Swapping side chains in a minibinder for a Burkholderia acetyltransferase

The starting design was an 87-residue minibinder that lay against a GNAT family N-acetyltransferase from Burkholderia, holding on through its first helix and a loop. Every structure and binding effect described here was computed, and none was measured.

Target sequence: MRVRMNKSAIVAAVDGWQCFKHDLLRARAQRSNGGWANYFLLHVGSDEAGLMVLDILDRPPCAVIREIYVLPDFRQGGLGDQLLSHAQTVAERRLLRTLKLEVRPLDASTSLEWLTQWYLKRGFREDPTRPAEMIKEFAGSTVS

Starting binder sequence: MIELTEEQKKEREKRYKRAGKYIREKLKEFFKENGLNVKDYINLSEEELEKENEKLMIKMGIPERYHDEVPSDVFAEQFKKLKEEEN

Backbone model:
Amino acid sequence: MRVRMNKSAIVAAVDGWQCFKHDLLRARAQRSNGGWANYFLLHVGSDEAGLMVLDILDRPPCAVIREIYVLPDFRQGGLGDQLLSHAQTVAERRLLRTLKLEVRPLDASTSLEWLTQWYLKRGFREDPTRPAEMIKEFAGSTVS
Amino acid sequence: MIELTEEQKKEREKRYKRAGKYIREKLKEFFKENGLNVKDYINLSEEELEKENEKLMIKMGIPERYHDEVPSDVFAEQFKKLKEEEN
Repeated sequence: MRVRMNKSAIVAAVDGWQCFKHDLLRARAQRSNGGWANYFLLHVGSDEAGLMVLDILDRPPCAVIREIYVLPDFRQGGLGDQLLSHAQTVAERRLLRTLKLEVRPLDASTSLEWLTQWYLKRGFREDPTRPAEMIKEFAGSTVS
Repeated sequence: MIELTEEQKKEREKRYKRAGKYIREKLKEFFKENGLNVKDYINLSEEELEKENEKLMIKMGIPERYHDEVPSDVFAEQFKKLKEEEN
């Protein structure tokens, strides 16, 4: 298995779910399609390695991660963190203070408990009023 | 005293246009599946439309977090566009 270093990984916006060349990524993007979705391709060199689907909402202003997914061959290099960091960067550039998601198993190899802890370690908290929903608020990210 | 910039207003308009198209596609599918006719929705008052829009979004399975993301006038425009497509 060839492992690429994170420094060669790039996250780029694409115009829609149809832009993913890898069949698995395109199918996942299509399933996450909605009227509010923004699509991001993670690539390592010329290889498509993952995706992120981010909703940008106005009422209330927030970003919602619909999908973060890294192909199995690319899962040992912290690429999930790069996608998550990019989602926060996009939200901050849009002057949003909140990033939300629903925790769902990626596949049989990922437990719901493990994934919840993964997000907790990255500054998310559970929403006491909505099962499986997690929220991160950006402290000090208010526009001055 | 926070007002949107012109760039922010244009971006919001783009999002509303995309959301409206998405809603129109969902409505078309829902009306076909349930034997409903768009003409019954064209002439609703503003008050009636607000109530009906919420019920439709629930029945179409649209999560609550998105219900306010389609203003009533954007939603109403979709009924008119669907009627035009039938002709």

From the helix, Ala19 and Tyr22 rested against the target's Trp36, Arg15 formed a salt bridge with its Asp58, and Arg18 hydrogen-bonded to its Ala37 backbone. From the loop, Tyr66, Glu69 and Val70 also met Trp36, while Glu64 and Arg65 paired with the target's Arg130 and Glu133. Each new design was built on the running best and compared with it.

The first design, E64D, was classed as about neutral for predicted affinity. The shorter aspartate hardly reached the target's Arg130, with which glutamate had formed a salt bridge. That pairing apparently contributed little, and the starting design remained the running best.

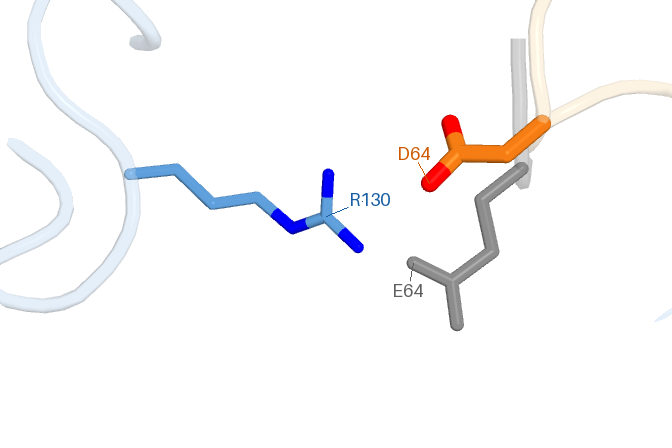
E64D beside the target's Arg130, with the old side chain gray, the new one orange and target residues blue. Each close-up shows one of several predicted models, with close polar atoms joined by dashes; the text counts only contacts that most of the models share.

With Y22W, predicted binding was stronger than that of the running best. Tryptophan touched the same target stretch as tyrosine had: Gly34, Gly35 and Trp36. Glycines leave the backbone exposed, and a broader ring may cover such a surface better. The swap was carried forward.

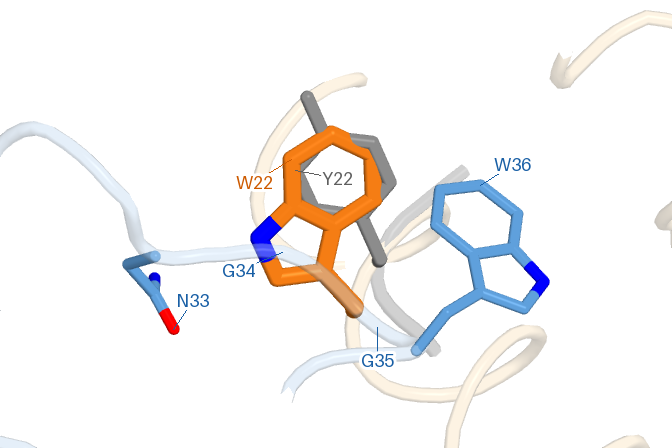
Y22W with target residues Asn33 to Trp36.

V70A, in the binder's loop, weakened modelled binding. Valine had leaned against the target's Trp36, whereas alanine kept no lasting contact. The binder's Ala19 picked up the target's Gly35, but this seemingly did not repay the lost nonpolar contact.

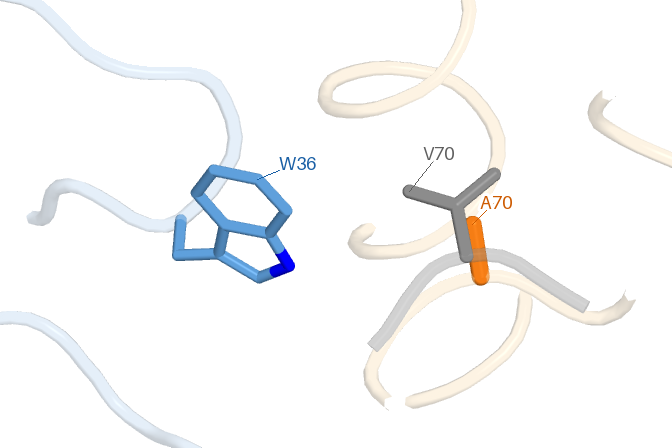
V70A with the target's Trp36.

In the Q8K design, predicted recognition of the target was poorer than in the running best. Both side chains only grazed the target's Leu95 from the first helix, so the contacts gave no explanation. Possibly a positive charge was unwelcome near the target's Arg93 and Arg94.

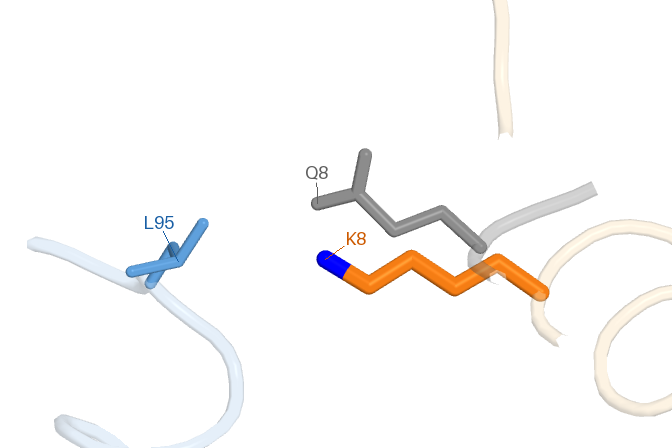
Q8K with the target's Leu95.

E69L was classed as strongly affinity-reducing in the prediction, and no reliable placement of the binder emerged. Glu69 had nestled among target residues Trp36, Leu57, Asp58 and Arg59, hydrogen-bonding to the backbone of the last two. A leucine side chain cannot make such bonds, which probably mattered more than any relief from the nearby negative charge of Asp58.

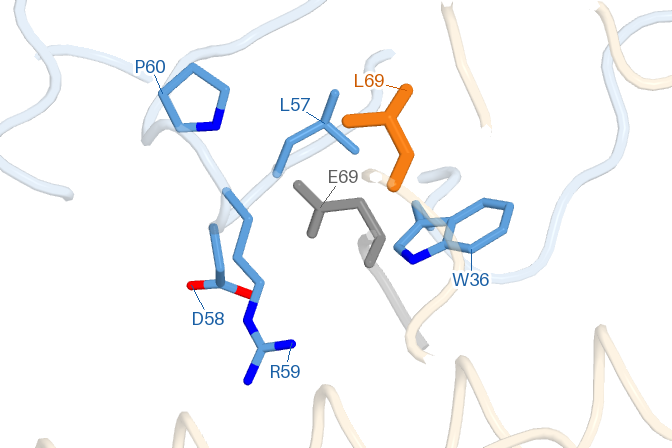
E69L laid onto the earlier design's pose, with the target's Trp36 and Leu57 to Pro60.

For D68E together with E69D, computed binding was weaker than that of the running best. Residue 68 still touched the target's Arg59, and Asp69 kept glutamate's contacts, backbone hydrogen bonds included. The shorter acid may have fitted less comfortably, but neither swap could be blamed individually.

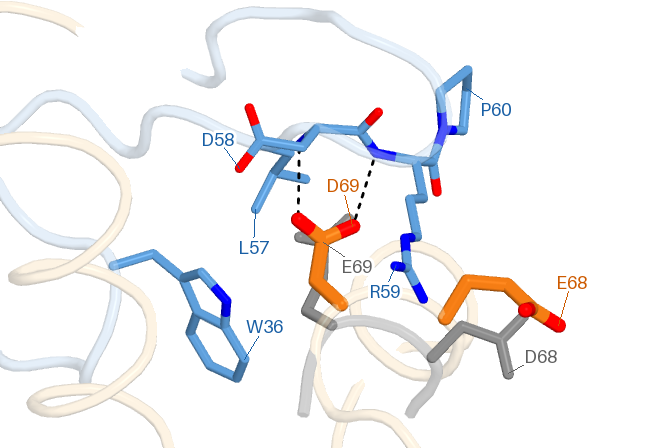
E69D and D68E with the target's Trp36 and Leu57 to Pro60.

R15Y, in the first helix, greatly weakened predicted binding and left the binder's position uncertain. Arg15 had lain against the target's Ile56 and bridged to Asp58, despite sitting near the like-charged Arg94. Tyrosine offers neither the charge nor the flexibility that this arrangement seemed to need.

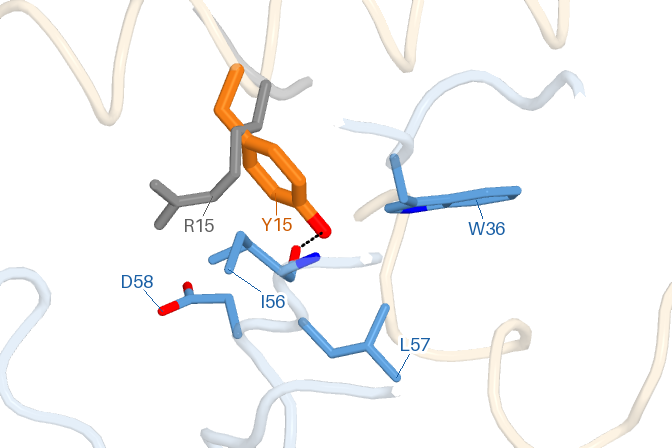
R15Y with the target's Trp36, Ile56, Leu57 and Asp58.

In the design combining R15H and A19H, modelled recognition was far poorer, with no trustworthy complex. Histidine, short and mostly uncharged, was an unlikely substitute for arginine opposite the target's Asp58. At position 19 it may also have crowded the target's Trp36, though the two effects could not be separated.

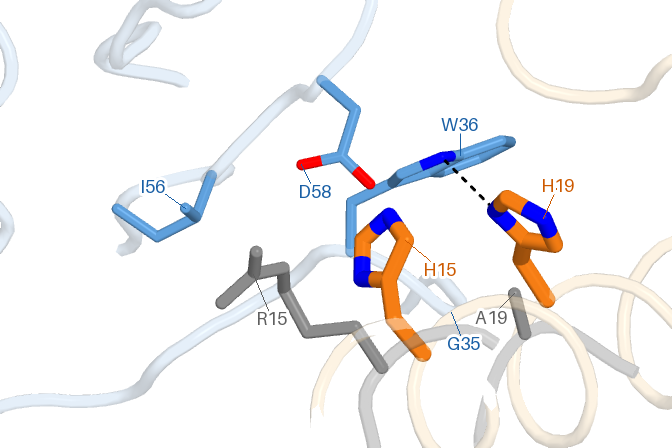
R15H and A19H with the target's Gly35, Trp36, Ile56 and Asp58.

R65L was classed as lowering predicted affinity. This loop position gave up a salt bridge with the target's Glu133 for contact with its Leu57 and Val64. The nonpolar contact was apparently the poorer half of that trade.

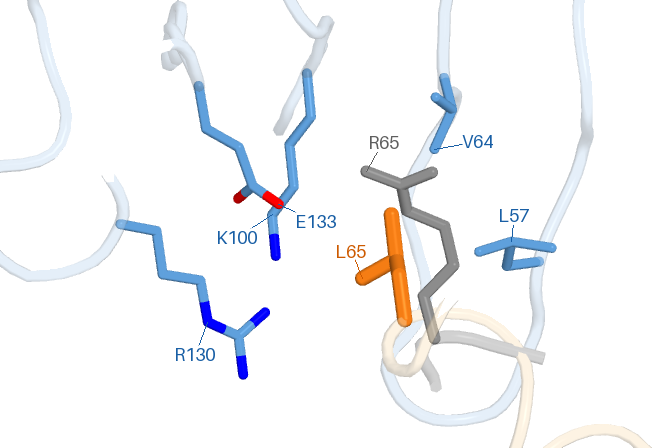
R65L with the target's Leu57, Val64, Lys100, Arg130 and Glu133.

With R18T and E69W, binding was expected to be far weaker than that of the running best, and the pose was unresolved. Threonine was probably too short for Arg18's hydrogen bond to the target's Ala37, while tryptophan replaced the acid that had held the backbone of Asp58 and Arg59. The result echoed E69L, but either swap might have contributed.

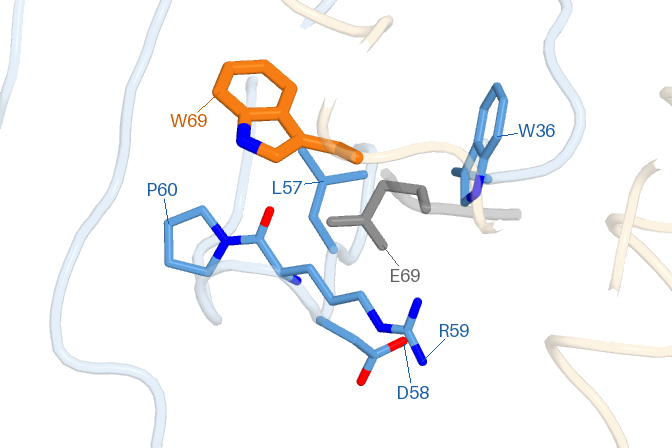
E69W laid onto the earlier design's pose, with the target's Trp36 and Leu57 to Pro60.

S72L, in the binder's third helix, strengthened predicted binding. Neither serine nor leucine made lasting contact with the target, but the binder's Tyr16 now met the target's Arg59. The effect was presumably indirect, perhaps because leucine favors helices and steadied the binder beside its loop. This design became the running best.

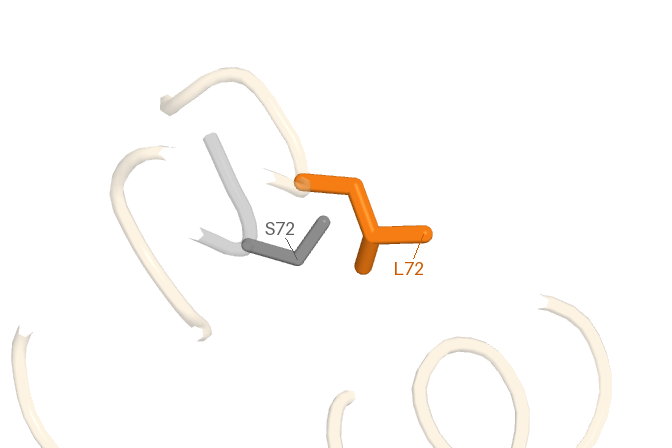
S72L, with no target residue close enough to be drawn.

In the E64Y design, computed recognition was poorer than in the running best. Tyrosine hydrogen-bonded to the target's Arg130, which Glu64 by then only brushed, and the binder's Glu11 gained a salt bridge with the target's Arg94. These contacts did not explain the decline, a reminder that added bonds need not improve a design.

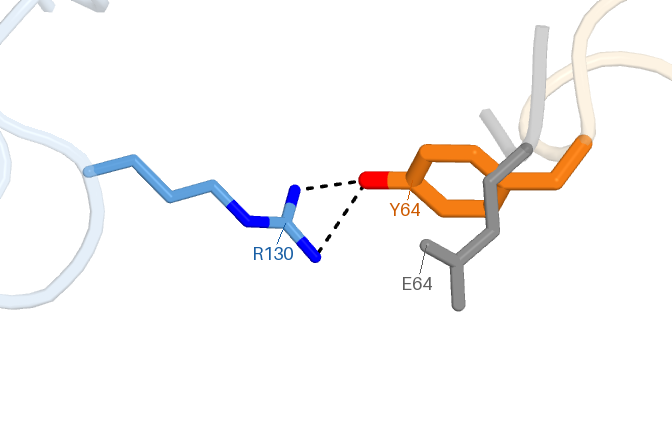
E64Y with the target's Arg130.

The pair R15Y and Y66L was classed as sharply reducing predicted affinity, with no dependable docking arrangement. Tyr66 had touched the target's Trp36, Asp55 and Leu57 and hydrogen-bonded to Asp55, a bond leucine's side chain cannot supply. Since R15Y alone had been similarly damaging, this design said little about position 66.

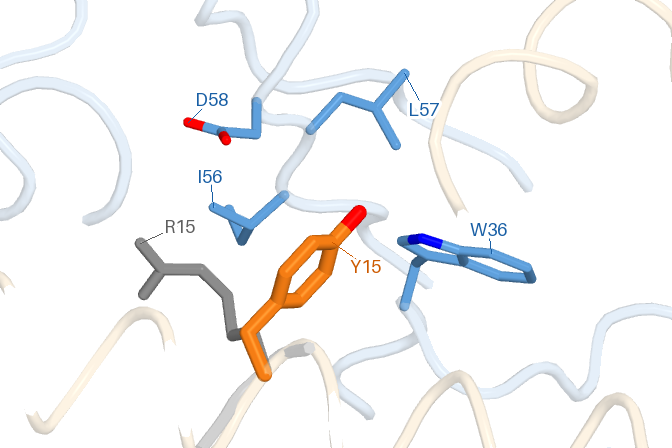
R15Y with the target's Trp36, Ile56, Leu57 and Asp58.

For R65Y, modelled binding was weaker than that of the running best. The ring touched the target's Leu57, Val64, Lys100, Leu101 and Glu133 and hydrogen-bonded to the backbone of Glu102, but the salt bridge was gone. The binder also shifted, gaining some contacts while its Arg12 and Arg15 left the target's Asp58 and Ile56, respectively. As with R65L, extra contact did not seem to replace the charge.

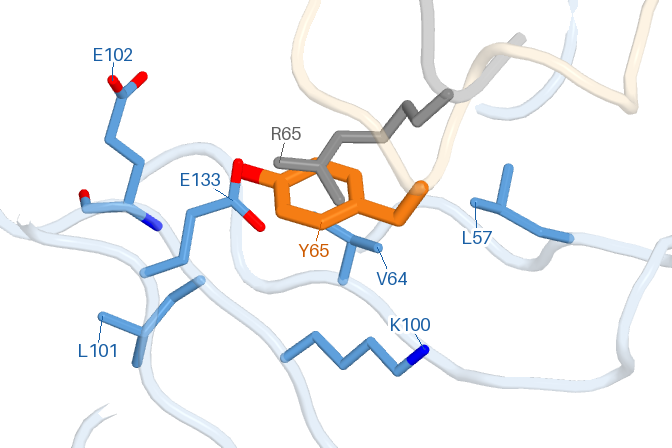
R65Y with the target's Leu57, Val64, Lys100, Leu101, Glu102 and Glu133.

E64Y and R65Y together greatly weakened predicted binding, leaving no credible pose. Each had been unfavorable alone. Adjacent bulky rings, replacing the charges that faced the target's Arg130 and Glu133, may have been more than the loop could accommodate.

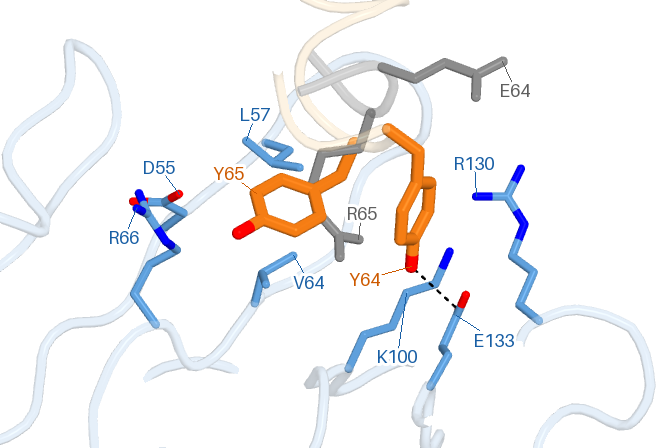
R65Y and E64Y with the target's Asp55, Leu57, Val64, Arg66, Lys100, Arg130 and Glu133.

In the design with Q8L and D68T, predicted recognition was improved over the running best. Leu8 settled against the target's Arg94 and Leu95, where glutamine had only skimmed Leu95. Thr68 kept aspartate's backbone hydrogen bond to the target's Arg59. The binder's Glu11 also bridged to Arg94, and its Ile23 reached Trp36. Nonpolar contact at position 8 was a plausible cause, but neither swap was tested alone. Both were carried forward.

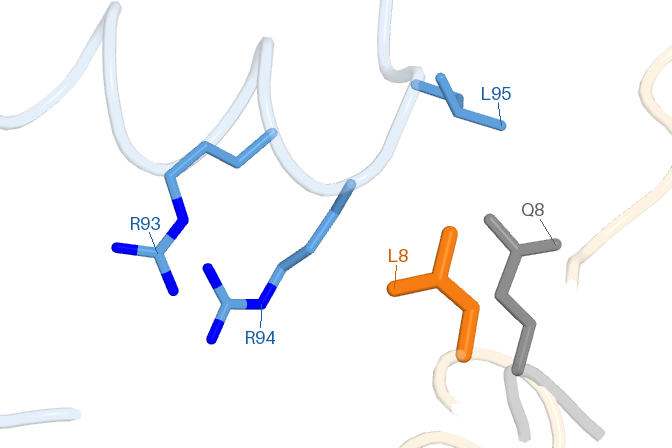
Q8L with the target's Arg93, Arg94 and Leu95.

Y16K was classed as affinity-reducing in the prediction. Tyrosine had lain across the target's Asp58 and Arg59, whereas lysine found no steady partner, and the binder's Arg12 and Ile23 lost contacts too. The ring's flat surface probably suited this spot better than a flexible positive charge.

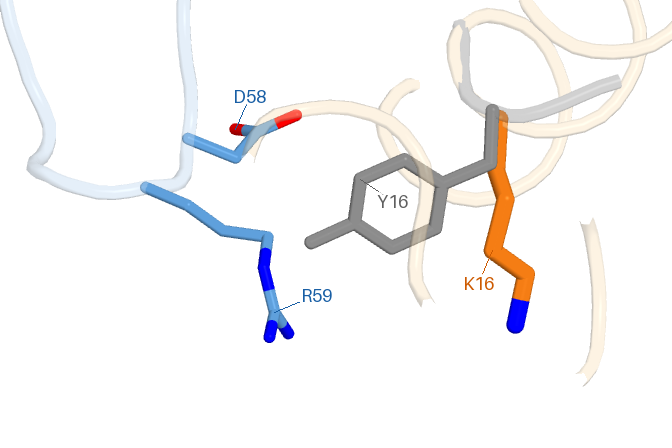
Y16K with the target's Asp58 and Arg59.

The best design overall carried Q8L, Y22W, D68T and S72L. It was predicted to bind far better than the starting design, through a confidently modelled interface.

Final binder sequence: MIELTEELKKEREKRYKRAGKWIREKLKEFFKENGLNVKDYINLSEEELEKENEKLMIKMGIPERYHTEVPLDVFAEQFKKLKEEEN

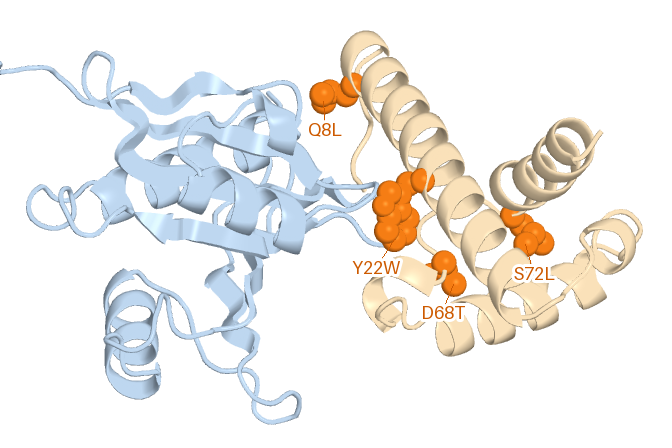
The whole final complex, with the target pale blue, the binder pale orange and side chains that differ from the start as orange spheres.

The predictions favored a binder that surrounds the target's Trp36 and holds the stretch from Asp55 to Arg59. Arg15 and Glu69 appeared most important, supplying a positive charge for Asp58 and an acid for the backbone of Asp58 and Arg59. Every design that altered either fared worse. Aromatic rings suited binder positions 16 and 22, with tryptophan preferred over the target's glycines. Ala19, Tyr66 and Arg18 kept their contacts with Trp36, Asp55 and Ala37, respectively, although none was varied alone.

Around this core, the predictions favored leucine at 72, valine over alanine at 70, an acid at 64 and arginine at 65, even though the final model lacked the Glu133 salt bridge. Leucine at 8 and threonine at 68 were favored as a pair. The swaps to avoid were lysine at 8 or 16, and rings or nonpolar side chains in place of the charges at 15, 64, 65 and 69.